The target is the enamine deaminase RidA from Bacilli, a member of the YjgF/YER057c/UK114 family.

Target sequence: MAIYQNSIIVNRPLLLISGQTPQIEESIPDLIEDQLDIVIAKIDAILTENNAEISNIAKMNIYITDREYLYAVRSKLSNYLKDTKPAMTLVVVSSLIDPLFKVEMDAAVSL

Starting nanobody, numbered sequentially along the chain: QVQLQESGGGLVQAGGSLRLSCAASGNIYSLVVMGWYRQAPGKEREFVAAIYRGGSTEYADSVKGRFTISRDNAKNTVYLQMNSLKPEDTAVYYCASIIAGYWGQGTQVTVSS

Predicted structure:
Amino acid sequence: MAIYQNSIIVNRPLLLISGQTPQIEESIPDLIEDQLDIVIAKIDAILTENNAEISNIAKMNIYITDREYLYAVRSKLSNYLKDTKPAMTLVVVSSLIDPLFKVEMDAAVSL
Amino acid sequence: QVQLQESGGGLVQAGGSLRLSCAASGNIYSLVVMGWYRQAPGKEREFVAAIYRGGSTEYADSVKGRFTISRDNAKNTVYLQMNSLKPEDTAVYYCASIIAGYWGQGTQVTVSS
């Protein structure tokens, strides 16, 4: 089942969320599932700080470093987004700013 | 919102053991990474251990091999088993919801020589 839609019209203020990395303190966990949990939890915390809900997410960009992570990304995002279907870009990149990062995400939220 | 309540602190002689507990409540994403920090008098709060919902753990070098963090996801409870305690482990220990930035009130651990 698709977890995105092709386009969303936003006519409200936007909260733009910078790239959220899978780093906590000085640690970067090795498992893709742990990295995804961190990145998603950071986005969720930013929504909470701004009194926004998951249903307000209009766009997500997801950057991974290997195609093998695709299933994990789609599974974790499907569980997080539930019925919410943002516009979405998911790409495989050569590397992220730290070579230990397997995933990074940013988002735009319609307030 | 996240609520965290520590218990299990106390006075123990060097070489002894203590087990700290942290009862947590909050949404599932605010509890994905839980941990313990500590603060000795006159020092900055420092990282001790973290545990991910999936069971992966991280430890500060100063406690590796002596401390074990664990969690019971069904009870939303995090534990810190502290063995081979040293006087330099004396501190207030704080449970944390690391990503969401919530802290407990702290529990005192005092290790006498």
């Amino acid at each position: 089942m698709a977890i995105y839609q092709n386009s969303i019209i936003v006519n409200r203020p936007l909260l733009l969320i910078s790239g959220q990395t899978p780093q906590i303190e000085e640690s970067i966990p090795d498992l893709i599932e742990d990295q995804l949990d961190i990145v998603i939890a950071k986005i969720d915390a930013i929504l909470t700080e701004n009194n926004a809900e998951i249903s307000n997410i209009a766009k997500m960009n997801i950057y991974i470093t290997d195609r093998e992570y695709l299933y994990a990304v789609r599974s974790k995002l499907s569980n997080y987004l539930k019925d919410t279907k943002p516009a979405m870009t998911l790409v495989v990149v050569s590397s992220l700013i730290d070579p230990l990062f397997k995933v990074e995400m940013d988002a735009a939220v319609s307030l | 919102q996240v609520q965290l309540q520590e218990s299990g602190g106390g006075l123990v002689q060097a070489g002894g053991s203590l087990r700290l507990s942290c009862a947590a409540s909050g949404n599932i994403y605010s509890l994905v990474v839980m941990g313990w920090y500590r603060q000795a008098p006159g020092k900055e709060r420092e990282f001790v251990a973290a545990i991910y919902r999936g069971g992966s753990t991280e430890y500060a070098d100063s406690v590796k091999g002596r401390f074990t963090i664990s969690r019971d996801n069904a009870k939303n409870t995090v534990y810190l088993q502290m063995n081979s305690l040293k006087p330099e482990d004396t501190a207030v220990y704080y449970c944390a919801s690391i990503i969401a930035g919530y802290w407990g009130q702290g529990t005192q651990v005092t290790v006498s020589s």

All structures and effects described here came from computation, and none was measured.

The first step was I99→V in the binder's CDR3, where isoleucine lay against target I24, I38, A41 and K42. Predicted affinity held, and the starting design remained the reference, the best design so far. Valine lost I38 but kept the other contacts, so a slightly smaller hydrophobic side chain apparently sufficed.

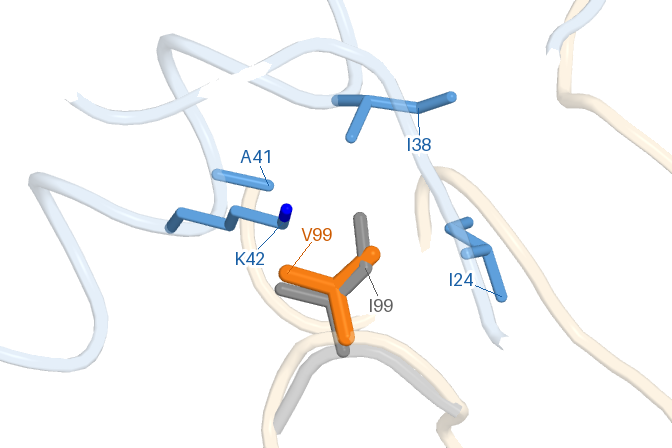
I99→V near target I24, I38, A41 and K42, with the old side chain gray, the new one orange and target residues blue. Each close-up shows one of several predicted models, with close polar atoms joined by dashes; the text goes by what most predictions agree on, which may be fewer bonds.

Next came Y29→R/I99→Q. Besides that isoleucine, this replaced a CDR1 tyrosine resting on target I40, D44 and Y80. Swapped into the reference, the pair severely impaired predicted binding and was dropped. No reliable bound arrangement emerged. Both changes put polar groups on largely hydrophobic surfaces, and either could have been responsible.

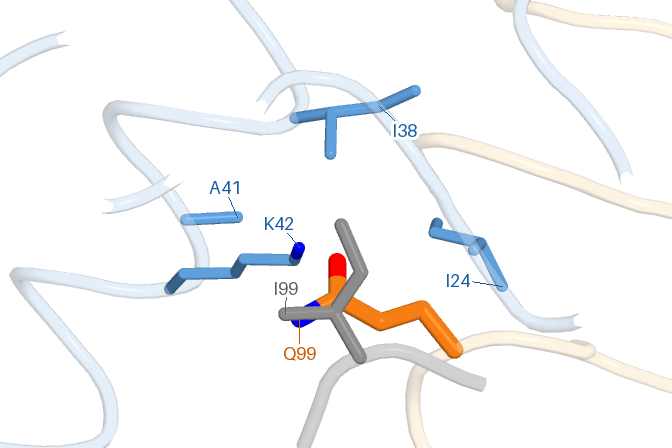
I99→Q with target I24, I38, A41 and K42.

Y52→F removed the hydroxyl from a CDR2 tyrosine that touched target P29, D34 and I38. The change seemed to do nothing to predicted binding and was not kept. Phenylalanine met the same residues, suggesting that the hydroxyl added little.

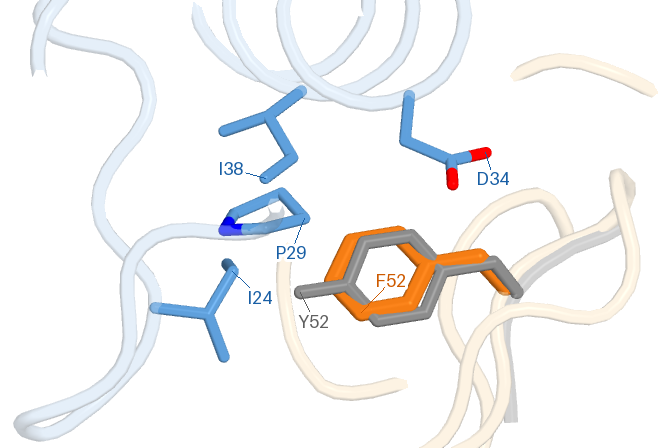
Y52→F with target I24, P29, D34 and I38.

I99→E put an acid in place of the isoleucine contacting target I24, I38, A41 and K42. It greatly weakened predicted binding and was discarded. The complex could not be modelled with confidence. Burying a carboxylate among nonpolar groups probably cost more than the nearby lysine could repay.

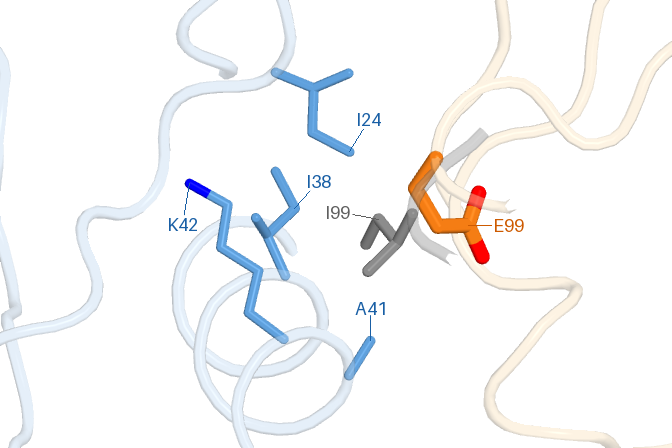
I99→E with target I24, I38, A41 and K42.

I98→L altered a CDR3 residue that only grazed target I24. As a result, predicted affinity increased, and this design became the reference. Leucine itself merely brushed target I24 and E25. However, binder V33 gained target I38 and binder Y52 gained I24, while binder I99 lost I38 and K42. The benefit may have come from a resettling of neighbouring side chains.

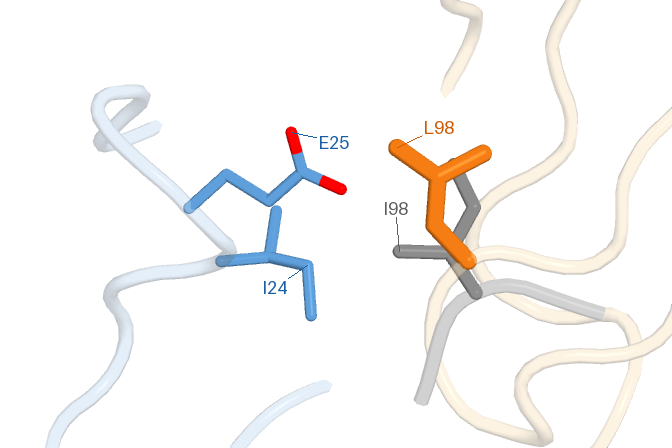
I98→L with target I24 and E25.

G54→H added a side chain to a CDR2 glycine whose backbone hydrogen-bonded to target D34. Modelled binding stayed about the same, as did the reference. Histidine kept that bond, lay against target E33, D34 and K76, and hydrogen-bonded to D37 and K76. These extra contacts brought no clear gain, perhaps because exposed polar groups were already well served by water.

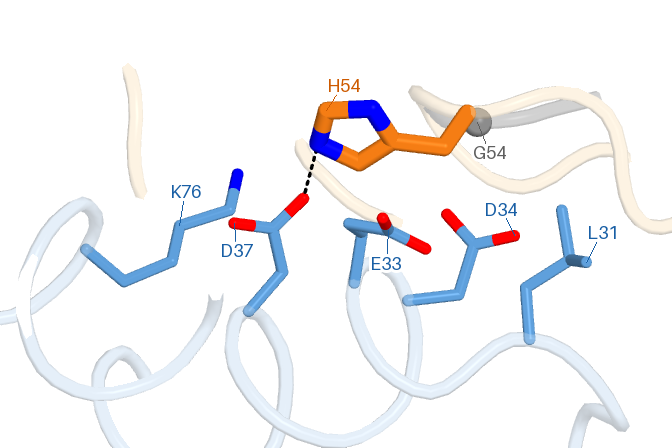
G54→H with target L31, E33, D34, D37 and K76.

Y29→V shortened the binder tyrosine, which now rested on target I40, A41 and Y80. The change seemed to hurt predicted binding and was rejected. Valine touched target A41, D44 and Y80 but missed I40, and was probably too small to cover this helical surface.

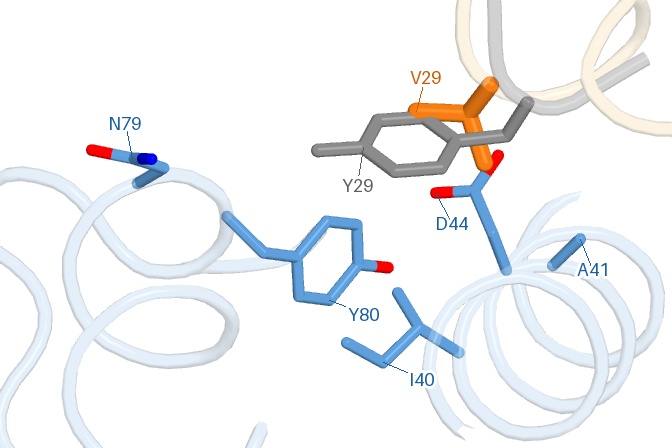
Y29→V with target I40, A41, D44, N79 and Y80.

N27→F/S56→D replaced a CDR1 asparagine at the fringe of target D44 and a CDR2 serine hydrogen-bonded to target D34. The pair sharply weakened predicted binding and was abandoned. No dependable model of the complex remained. Repulsion between the new aspartate and target D34 was plausible, although the phenylalanine may also have contributed.

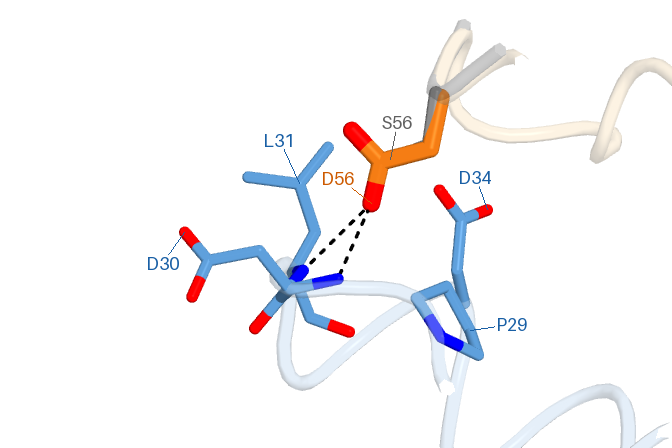
S56→D with target P29, D30, L31 and D34.

Y29→H/V32→M changed the CDR1 tyrosine on target I40, A41 and Y80, along with a valine on target D37. Computed affinity decreased, so neither was kept. Methionine still touched D37, but histidine, like valine before it, missed I40. The backbone bond from binder G54 to target D34 also disappeared. The smaller, more polar ring was a likely cause, though its effect was not isolated.

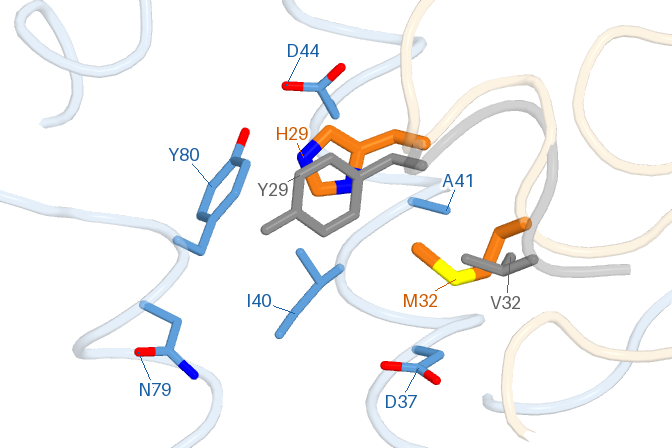
Y29→H/V32→M with target D37, I40, A41, D44, N79 and Y80.

V33→L/S56→T enlarged a CDR1 valine touching target I38 and the serine bonded to target D34. Swapped into the reference, these changes impaired predicted binding and were set aside. Leucine reached target I24 as well as I38, and threonine kept the hydrogen bond, while binder Y52 traded its contact with I24 for a bond to target S27. The contacts offered no clear explanation.

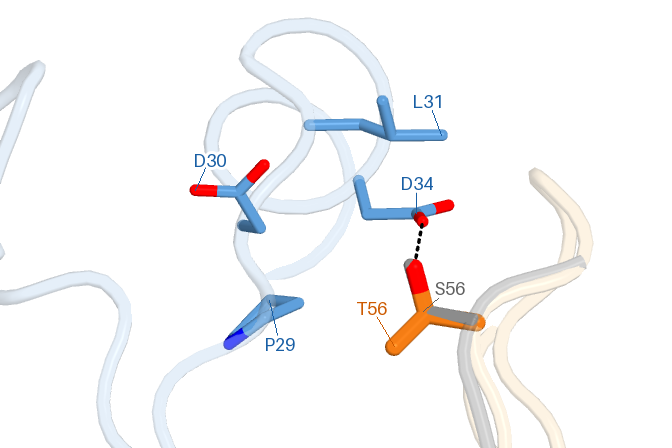
S56→T with target P29, D30, L31 and D34.

Y52→M substituted a flexible chain for the binder ring lying on target I24, P29, D34 and I38. The change seemed to make no difference to predicted affinity, and tyrosine stayed. Methionine retained only D34 and I38, but binder V32 picked up target A41 and binder I99 recovered I38 and K42. An aromatic ring was apparently dispensable here, perhaps because other residues compensated.

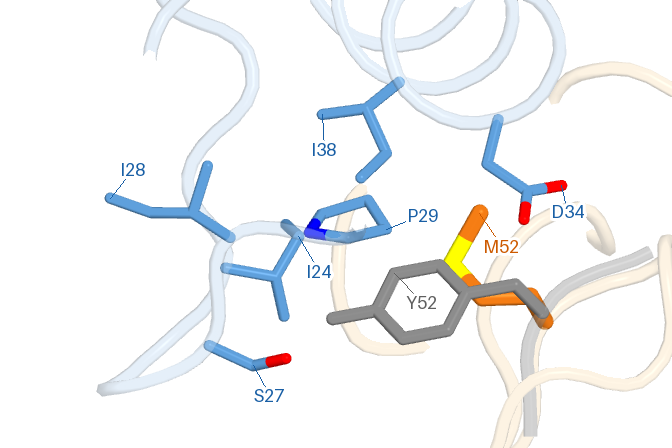
Y52→M with target I24, S27, I28, P29, D34 and I38.

I99→W enlarged the CDR3 residue that now touched target I24 and A41. It weakened modelled binding and was not retained. Tryptophan reached farther, to target K42 and A45, but binder V33 lost target I38 and binder Y52 lost I24. Its bulk may have disturbed the surrounding fit. Together with the valine and glutamate results, this suggested a site for a modest hydrophobic side chain.

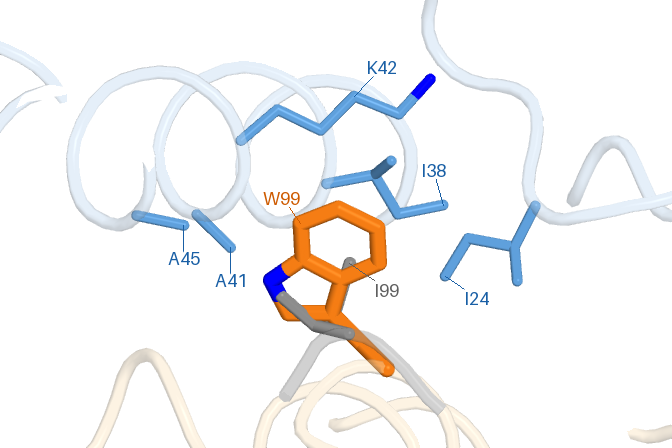
I99→W with target I24, I38, A41, K42 and A45.

Y29→I placed an aliphatic residue where the binder tyrosine met target I40, A41 and Y80. Predicted affinity fell, and the reference stood. Isoleucine touched target I40, A41 and D44 but not Y80. Hydrophobicity alone seemed insufficient, since tyrosine spanned from I40 to Y80 and each smaller replacement had missed one end.

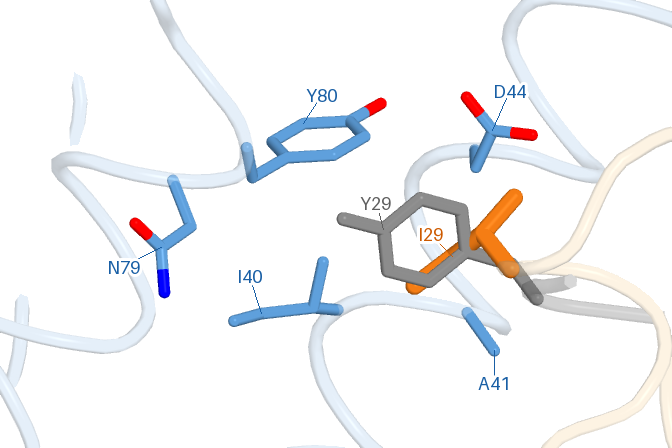
Y29→I with target I40, A41, D44, N79 and Y80.

V32→Y/G54→M replaced the binder valine on target D37 and the glycine bonded to target D34. The pair did not appreciably alter predicted binding and was not adopted. The new tyrosine added target A41, whereas methionine lost the backbone bond and only skimmed target D34, D37 and K76. Binder Y29 also lost target I40. Gains and losses may have cancelled.

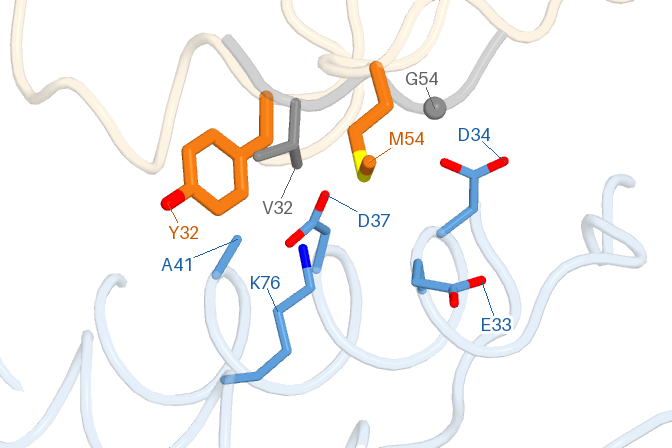
V32→Y/G54→M with target E33, D34, D37, A41 and K76.

S56→G/G101→K removed the serine bonded to target D34 and added a lysine at a CDR3 position without stable target contact. The pair seemed to help predicted binding, and both changes joined L98 in the reference. Glycine scarcely touched D34 and lysine found no steady partner, so contacts did not explain the gain. Loop flexibility or long-range attraction to this acidic face of the target might have, but neither change was tested alone.

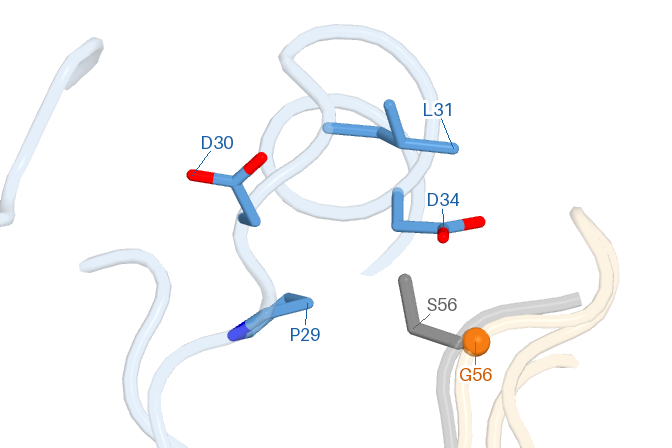
S56→G with target P29, D30, L31 and D34.

R53→Y replaced a CDR2 arginine that formed a salt bridge with target D37 but also sat near the like charge of target K76. It left computed binding essentially as it was, and arginine remained. Tyrosine made only glancing contact with target D34 and D37. Losing an attraction and a repulsion together may have balanced out.

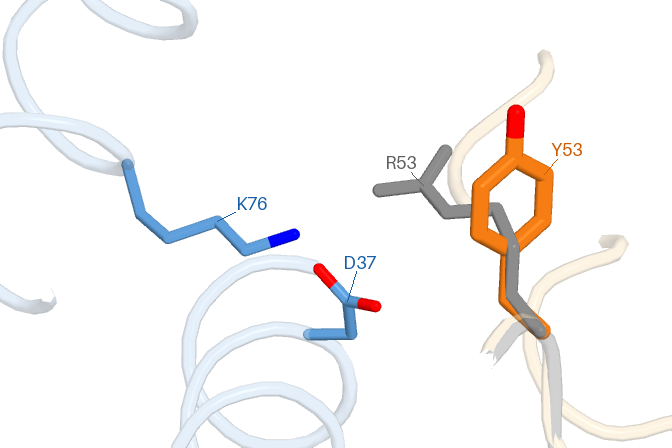
R53→Y with target D37 and K76.

G55→D/G56→A changed adjacent CDR2 glycines, both in faint contact with target D34. As a result, predicted affinity decreased, and the glycines stayed. Aspartate made no lasting contact, and alanine still only brushed D34. Negative charge near that target acid, or a stiffer loop, could have been the cause.

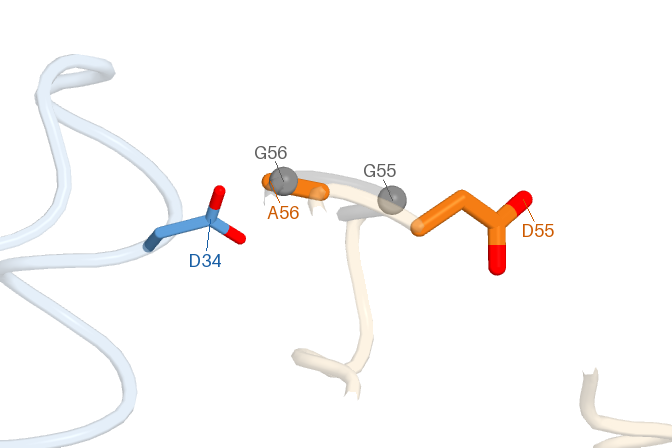
G55→D/G56→A with target D34.

Y29→H/Y52→L replaced the binder tyrosine on target I40, A41, D44 and Y80 and the one on target P29, D34 and I38. In the reference, the pair impaired predicted binding and was rejected. Leucine preserved the contacts of Y52, while histidine again missed I40 and binder G54 again lost its bond to D34. Since position 52 had tolerated other hydrophobic residues, histidine was the likelier cause.

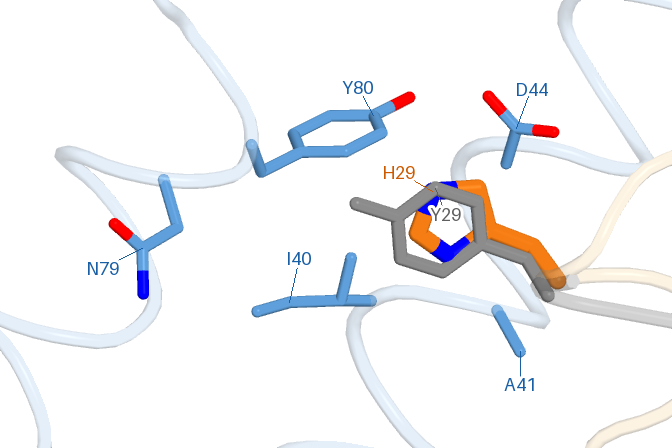
Y29→H with target I40, A41, D44, N79 and Y80.

G54→S gave a small polar side chain to the binder glycine whose backbone bonded to target D34. The change seemed to improve predicted binding and was carried forward. Serine kept the backbone bond and added a side-chain hydrogen bond to the same aspartate. A short hydroxyl donor probably suited that carboxylate better than histidine or methionine had.

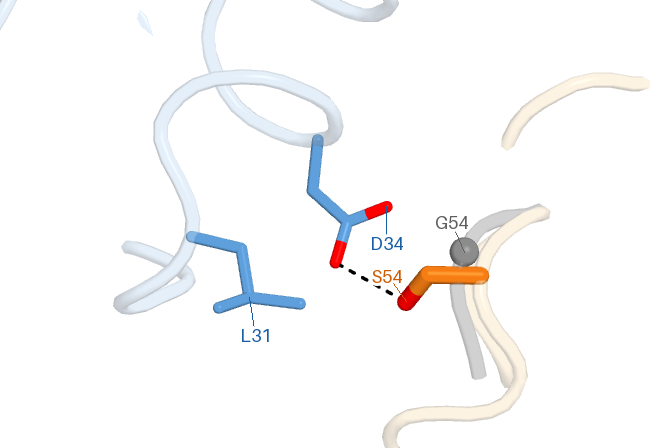
G54→S with target L31 and D34.

The best design overall carried G54→S/S56→G/I98→L/G101→K. It was predicted to bind far better than the start, with a confidently modelled interface.

Final sequence: QVQLQESGGGLVQAGGSLRLSCAASGNIYSLVVMGWYRQAPGKEREFVAAIYRSGGTEYADSVKGRFTISRDNAKNTVYLQMNSLKPEDTAVYYCASLIAKYWGQGTQVTVSS

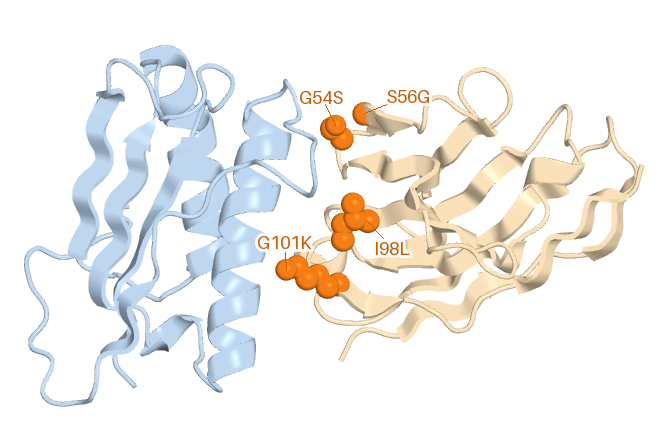
The whole final complex, with the target pale blue, the binder pale orange and side chains that differ from the start shown as orange spheres.

For this target, the predictions favored well-fitted hydrophobic contact along the helix from D34 to D44 and the loop before it. Binder position 29 did best with tyrosine, whose large ring covered target I40, A41, D44 and Y80. Position 99 called for a modest aliphatic residue, isoleucine or valine, near target I38 and A41. Leucine was preferred at 98 beside target I24, with binder V32 and V33 resting on target D37 and I38. Position 52 accepted tyrosine, phenylalanine or methionine against target D34 and I38.

Among the polar contacts, the predictions favored serine at binder position 54, bonded to target D34 through both backbone and side chain. Binder N27 also bonded to target D44 in the final model. Glycine at 56 and lysine at 101 were supported only as a pair.

The predictions argued against smaller residues at binder position 29 and against an acid or a bulky ring at 99. Less certainly, since those changes came in pairs, they also argued against acids at 55 or 56, close to target D34. Additional contacts alone did not ensure better predicted binding.